Tuning a nanobody against a DUF1573 protein

The target is a bacterial DUF1573 domain-containing protein, with this sequence: MMHFKSTPFTGGIKLVVLIAITLVSNSSFAQNEASNENIGSFTFEEEIIDYGTIQQNDNGLRTFKFTNSGYAPIVISKIKTTCGCTVPYYAKKPILPGESSMINIKYATSRVGRFSKAITVISNADISQKRLQIKGNVISNKTVSLNQ

The binder is a nanobody, and it starts as: QVQLVETGGGLVQPGGSLRLSCTASGFTFSKYFMNWVRQAPGKGLEWLSGITPDDGDTYYADSVKGRFTISRDNAKNTLYLQMNSLQPDDTAVYFCAKLKVPDPDEDEELSRPIWGQGTQVTVSS

The predicted pose of the binder on its target:
């Protein structure tokens, strides 16, 4: 029957204490503890553009600027508008995380009167149907002169 | 039915290389923006790379740019990720993901990423 001593007590204890101190000081915080979600997110500078009061046939072009503040690419599939709006430009390529882009909207300012139109940006972003708005009031030059 | 199946993970030493594959079925693979995403232990999802359906343009997160290369073979319905110069913090489960540009008439579920089962990559000396 063998009898063995397997604990080199004195040297082991001092080394374990030193190792424990170094282990605590070497805890690396991978920045990855901040969750990276696999989804894009729109951050628009403005979500509502008010044309104010404008003359008939004034320039109807306005621009919604945004940044992808998410952590995955945004792909815009379609922009839905109501009657009286067109969409001359939006990016067809992916908008990468941290990139900025724009959506151009053109209102038909030949249409006299007040307007309020919804614009729906359809994408793979976290809010897949992002609502934007344009509003204003188009006045007729002929009507103004008659009221003098 | 829609499936994405990843293969090619494994154990590799720091500085090593692996090539991941993702075989797609149940949809027209060539129509979609395809992506690689990873999840390290105890972490959230990290988008890594994407490749467009039309012109095959490639996109990379800064963390993998220059080390990883995405490619696709539309004839084989297969997405690839060549991973070089692997580091211990590349240790993760790697998923391929389908992104679809949403159509207003489509089911909302089809406009979200669809994941495979994932393949484990472990970088350890």
């Amino acid at each position: 029957m063998m009898h063995f001593k397997s604990t080199p007590f004195t040297g082991g204890i001092k080394l374990v204490v030193l190792i424990a101190i170094t282990l605590v000081s070497n805890s690396s915080f991978a920045q990855n503890e901040a969750s990276n979600e696999n989804i894009g997110s729109f951050t628009f500078e403005e979500e509502i553009i008010d044309y104010g009061t404008i003359q008939q046939n004034d320039n109807g072009l306005r621009t919604f600027k945004f940044t992808n503040s998410g952590y995955a690419p945004i792909v815009i599939s379609k922009i839905k508008t109501t009657c009286g709006c067109t969409v001359p430009y939006y990016a067809k390529k992916p908008i990468l995380p941290g990139e900025s882009s724009m959506i151009n909207i053109k209102y038909a300012t030949s249409r006299v009167g007040r307007f309020s139109k919804a614009i729906t940006v359809i994408s793979n972003a976290d809010i897949s149907q992002k609502r934007l708005q344009i509003k204003g009031n188009v006045i007729s030059n002929k009507t103004v002169s008659l009221n003098q | 039915q829609v499936q994405l199946v990843e293969t090619g993970g494994g154990l590799v030493q720091p500085g090593g290389s692996l090539r991941l594959s993702c075989t797609a079925s149940g949809f027209t693979f060539s129509k979609y923006f395809m992506n690689w995403v990873r999840q390290a232990p105890g972490k959230g999802l990290e988008w890594l790379s994407g490749i467009t359906p039309d012109d095959g343009d490639t996109y990379y997160a800064d963390s993998v740019k220059g080390r990883f290369t995405i490619s696709r073979d539309n004839a084989k319905n297969t997405l690839y990720l060549q991973m070089n110069s692997l580091q211990p913090d590349d240790t993760a489960v790697y998923f391929c993901a389908k992104l679809k540009v949403p159509d207003p008439d489509e089911d909302e579920e089809l406009s979200r990423p669809i994941w495979g089962q994932g393949t484990q990559v472990t970088v350890s000396s």

The site is largely made of loops. Binder F33 rests on target P73, V75 and P94, binder Y59 on target P94 and L96, and the binder's CDR3 loop reaches target I122 to N124. Numbering is sequential along each chain, with no antibody scheme. All structures and outcomes are computed, and none is confirmed by experiment. Each trial makes substitutions in the working design, the best so far.

Q: After D55W, Y59W, V101L and P104L, does the binder attach better?

A: No, it is predicted to attach less well. Binder D55 gives up the charge that pairs with target K93, and a bulkier ring replaces Y59 against target P94 and L96. The variant cannot be placed reliably, so no single substitution takes the blame.

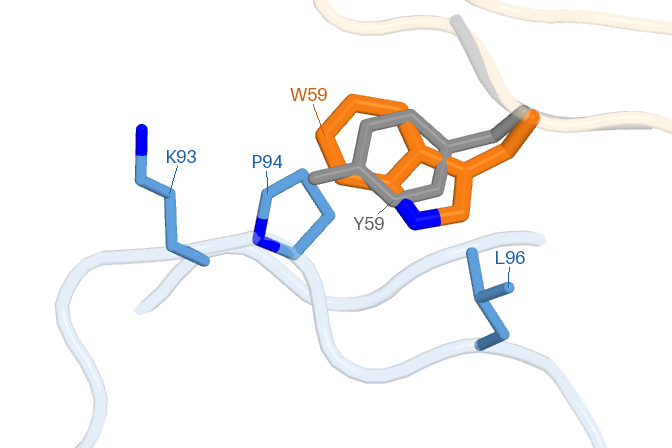
Y59W laid onto the earlier pose, with the old side chain gray, the new one orange and target K93, P94 and L96 blue. Dashes in these pictures mark polar contacts in a single prediction; the text goes by what most predictions agree on, which may be fewer bonds.

Q: Where does the F33W, P102I, P104T and P113L variant stand?

A: Behind the working design in predicted binding, with no dependable pose. Tryptophan may be too large for F33's place on target P73, V75 and P94, and removing three prolines may loosen CDR3, which lies on target I122 to N124.

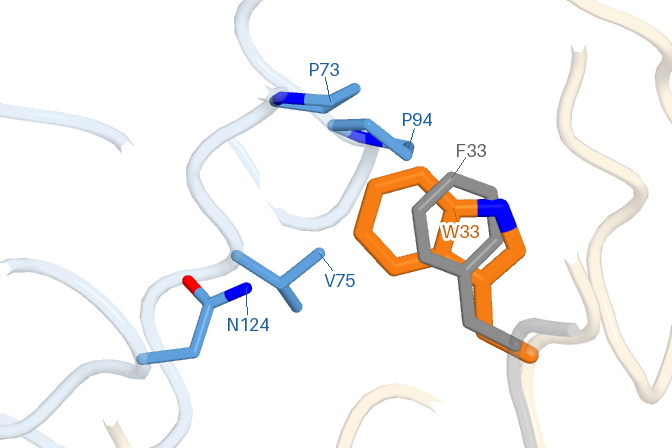
F33W beside target P73, V75, P94 and N124.

Q: Is P113T expected to increase affinity?

A: Yes, an increase is expected, and it joins the working design. Neither proline nor threonine at this CDR3 position holds a steady contact with the target. A freer backbone might help, but the contacts do not explain the gain.

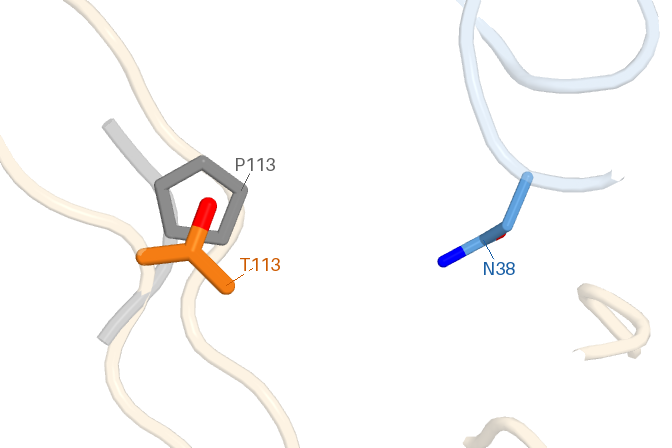
P113T with target N38.

Q: Do S30R, L99I, K100G and E109L hurt or help?

A: They help predicted binding greatly, and all four are kept. Binder I99 sits against target N124, which L99 only grazed, while G100 mostly gives up lysine's contact there. Positions 30 and 109 have no steady contact before or after. The pose shifts, and binder V101 gains hydrophobic contacts with target V75 and I122. Glycine may let the loop settle closer, though its effect is not isolated.

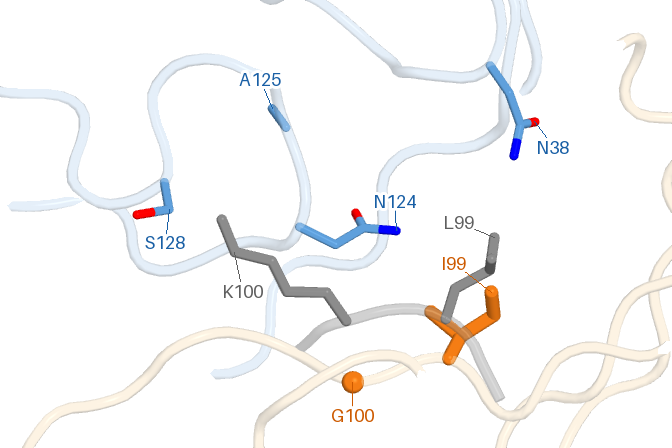
K100G and L99I near target N38, N124, A125 and S128.

Q: Does the binder attach better with D57W, I99D, D103W and P104Q?

A: No, modelled attachment is far weaker, and the pose is uncertain. The tryptophans remove the charges that pair binder D57 with target K93 and binder D103 with target K78. I99D also puts a charge where isoleucine meets target N124. Any of these could be costly.

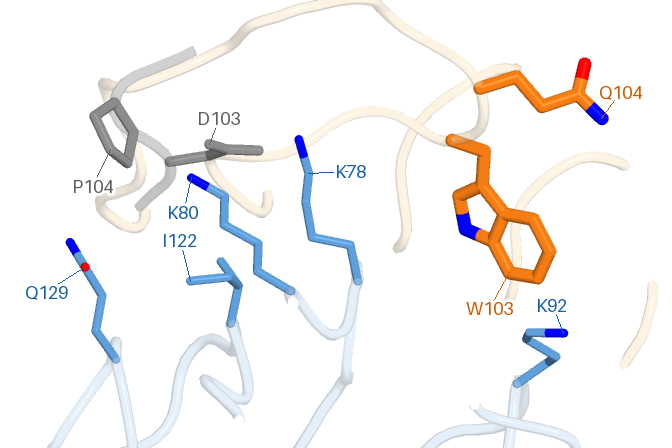
D103W and P104Q laid onto the earlier pose, near target K78, K80, I122 and Q129.

Q: Where do E106D, L109D, S111N and R112G leave the binder?

A: Far behind in predicted binding, with no reliable placement. None of the original residues steadily touches the target, so contacts offer no explanation. This stretch may help shape CDR3.

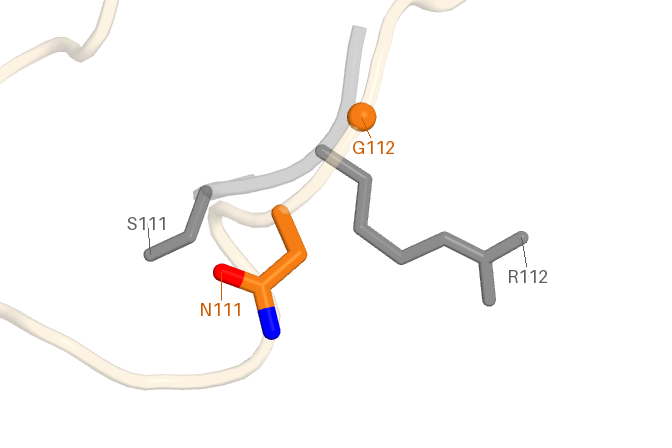
S111N and R112G laid onto the earlier pose, with no target residue close enough to draw.

Q: Should Y59R and I99L raise affinity?

A: No, a large decrease is expected, and no clear pose emerges. Arginine replaces the ring lying on target P94 and L96, a nonpolar patch that probably suits a charge poorly. Returning to leucine may also disturb the fit at target N124.

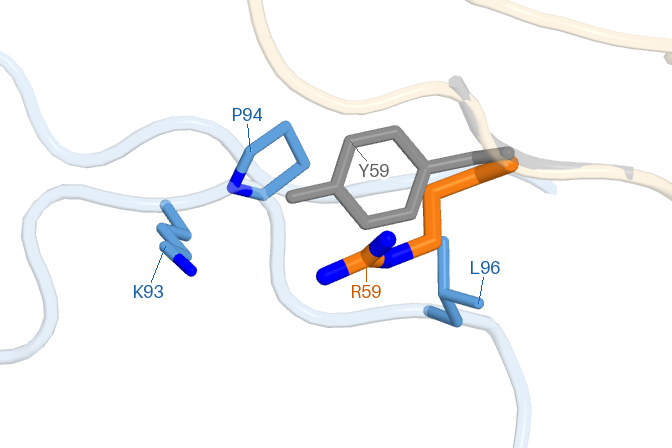
Y59R laid onto the earlier pose, beside target K93, P94 and L96.

Q: Do Y59Q, I99L, P102T and P104W help or hurt?

A: They hurt predicted binding badly, leaving the pose unresolved. The ring on target P94 and L96 is removed again, as is binder P102, which rests on target N124 and S128. Their effects cannot be separated from the other two changes.

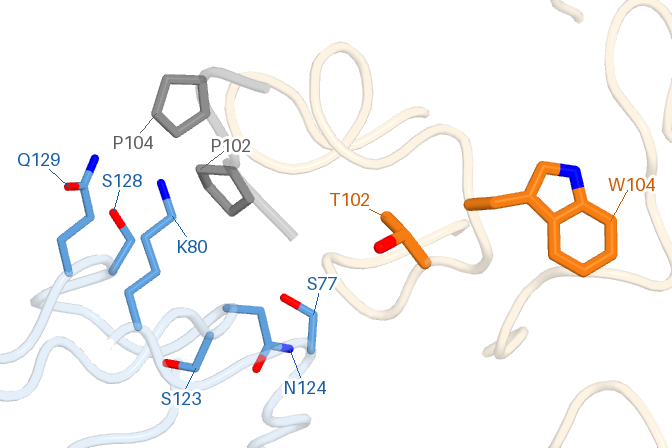
P102T and P104W laid onto the earlier pose, near target S77, N124, S128 and Q129.

Q: Does P104R alone make the binder attach better?

A: No, it is predicted to attach far less well. Proline only brushes target Q129, whereas arginine lies against target S77, which also gains a hydrogen bond from the backbone of binder P102. But binder W47 loses target A72, binder V101 loses target I122, and binder D105 loses its salt bridge to target K80. Proline's rigidity probably holds its neighbors in place.

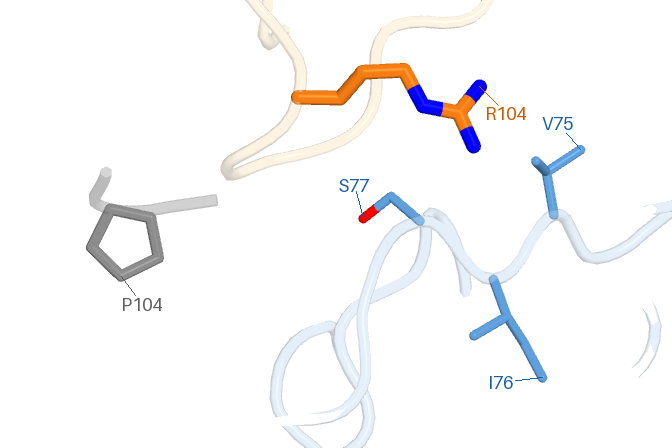
P104R near target V75, I76 and S77, with the old binder laid onto the new pose.

Q: How does the V101L and D105R variant compare with the working design?

A: It falls far behind in computed binding and has no trustworthy pose. Binder V101 nestles among target V75, S77 and I122 to N124, where leucine may not fit. D105R turns a salt bridge with target K80 into a likely repulsion.

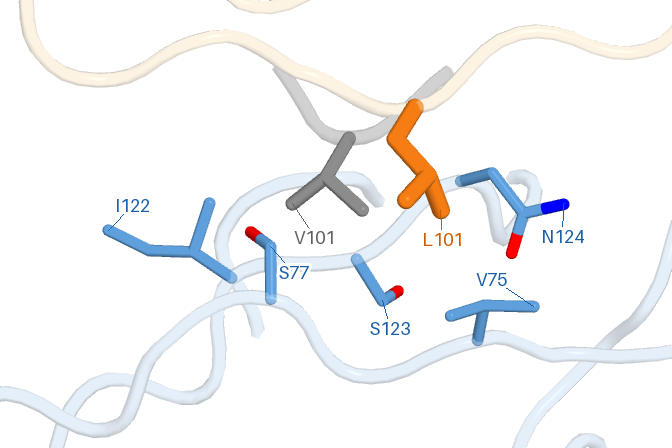
V101L among target V75, S77, I122, S123 and N124.

Q: Are F29V and R30S expected to increase affinity?

A: Yes, a gain is expected, and both carry forward, restoring the original serine at 30. Neither CDR1 position steadily touches the target before or after, so the effect seems indirect. The pose shifts, binder D103 gains a salt bridge to target K80, and binder E106 settles against target K78.

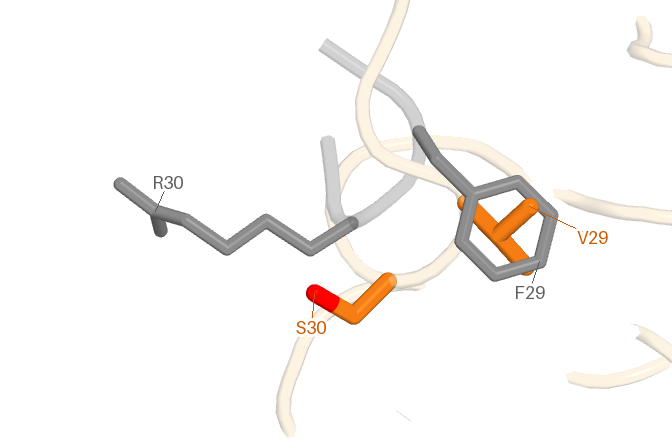
F29V and R30S, with no target residue close enough to draw.

Q: Does Y59H hurt or help?

A: It hurts predicted binding. Histidine keeps the contact with target L96 but loses P94 as the pose shifts. The smaller, more polar ring seems unable to span the patch as tyrosine does.

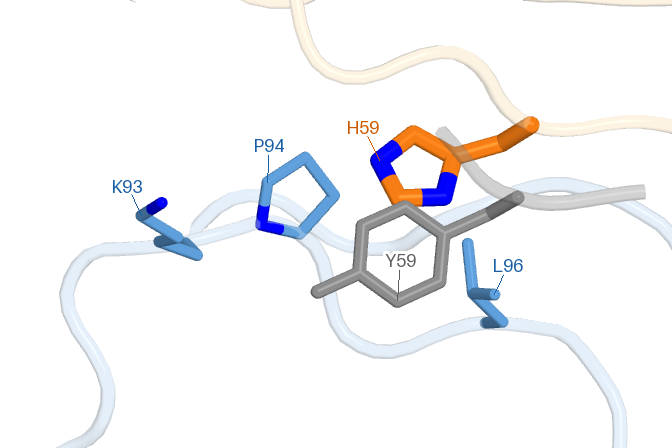
Y59H beside target K93, P94 and L96.

Q: After D55G, does the binder attach better?

A: No, predicted attachment is far weaker. By now binder D55 has no steady target contact, and glycine makes none either. Yet the pose moves, undoing the recent gains at target K78 and K80. Glycine may make CDR2 too flexible to support that arrangement.

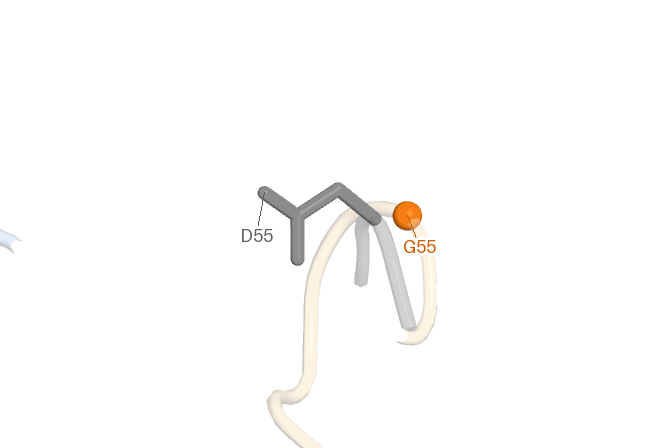
D55G, with the old binder laid onto the new pose and no target residue close enough to draw.

Q: Where does the E108D variant stand?

A: About level in predicted binding, so the working design keeps E108. The pose shifts, but the charge is preserved and neither side chain steadily engages the target.

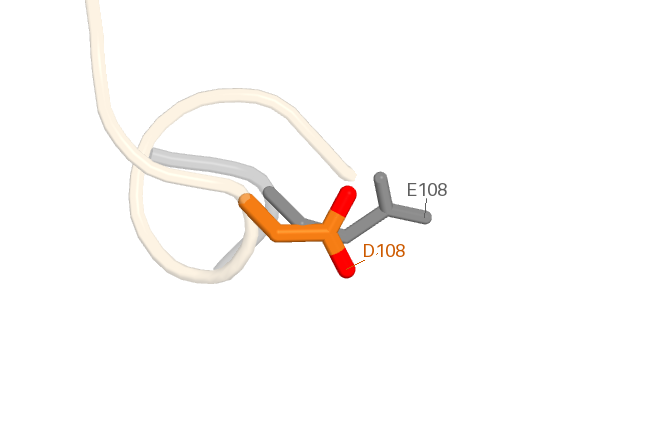
E108D, with no target residue close enough to draw.

Q: Should F33D, I99N, D103W and D105N raise affinity?

A: No, a large drop is expected, with no reliable pose. F33D puts a charge at the nonpolar patch of target P73, V75 and P94, and I99N changes the partner of target N124. The other two remove acids that pair with target K78 and K80. Each is a plausible cause.

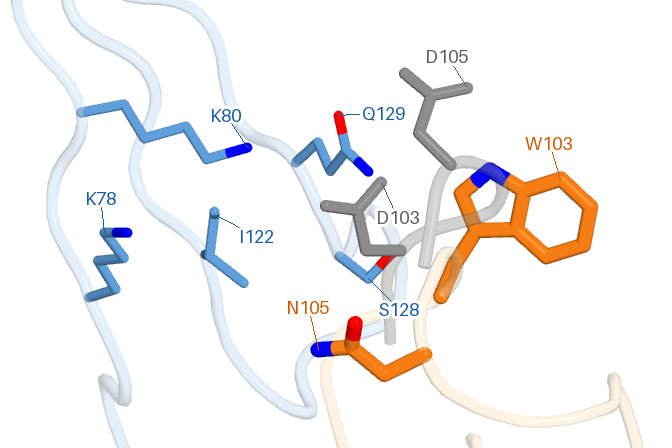
D103W and D105N near target K78, K80, I122, S128 and Q129.

The best design overall carries F29V, L99I, K100G, E109L and P113T, and is predicted to bind far better than the start. Its sequence is: QVQLVETGGGLVQPGGSLRLSCTASGFTVSKYFMNWVRQAPGKGLEWLSGITPDDGDTYYADSVKGRFTISRDNAKNTLYLQMNSLQPDDTAVYFCAKIGVPDPDEDELLSRTIWGQGTQVTVSS

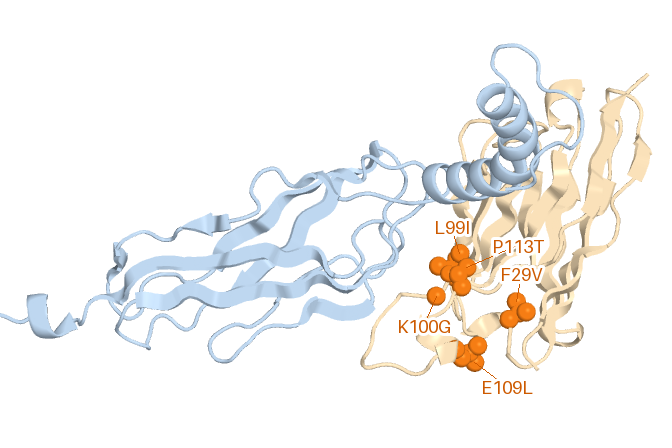
The final complex, with the target pale blue, the binder pale orange and side chains that differ from the start as orange spheres.

What does this target want? The predictions favor aromatic rings on its proline-rich surface: binder F33 on target P73, V75 and P94, binder W47 on target A72 and P73, and binder Y59 across target P94 and L96. They favor branched hydrophobic residues in CDR3, with I99 against target N124 and V101 against target S77, I122 and S123. They also favor acids at binder 103, 105 and 106, facing target K78 and K80.

The predictions argue against replacing binder Y59 and, on the evidence of combined substitutions only, against putting charges on the nonpolar patches or removing the acids at 103 and 105. They also favor keeping binder P104 and D55, since even a residue with little direct contact can be costly to change.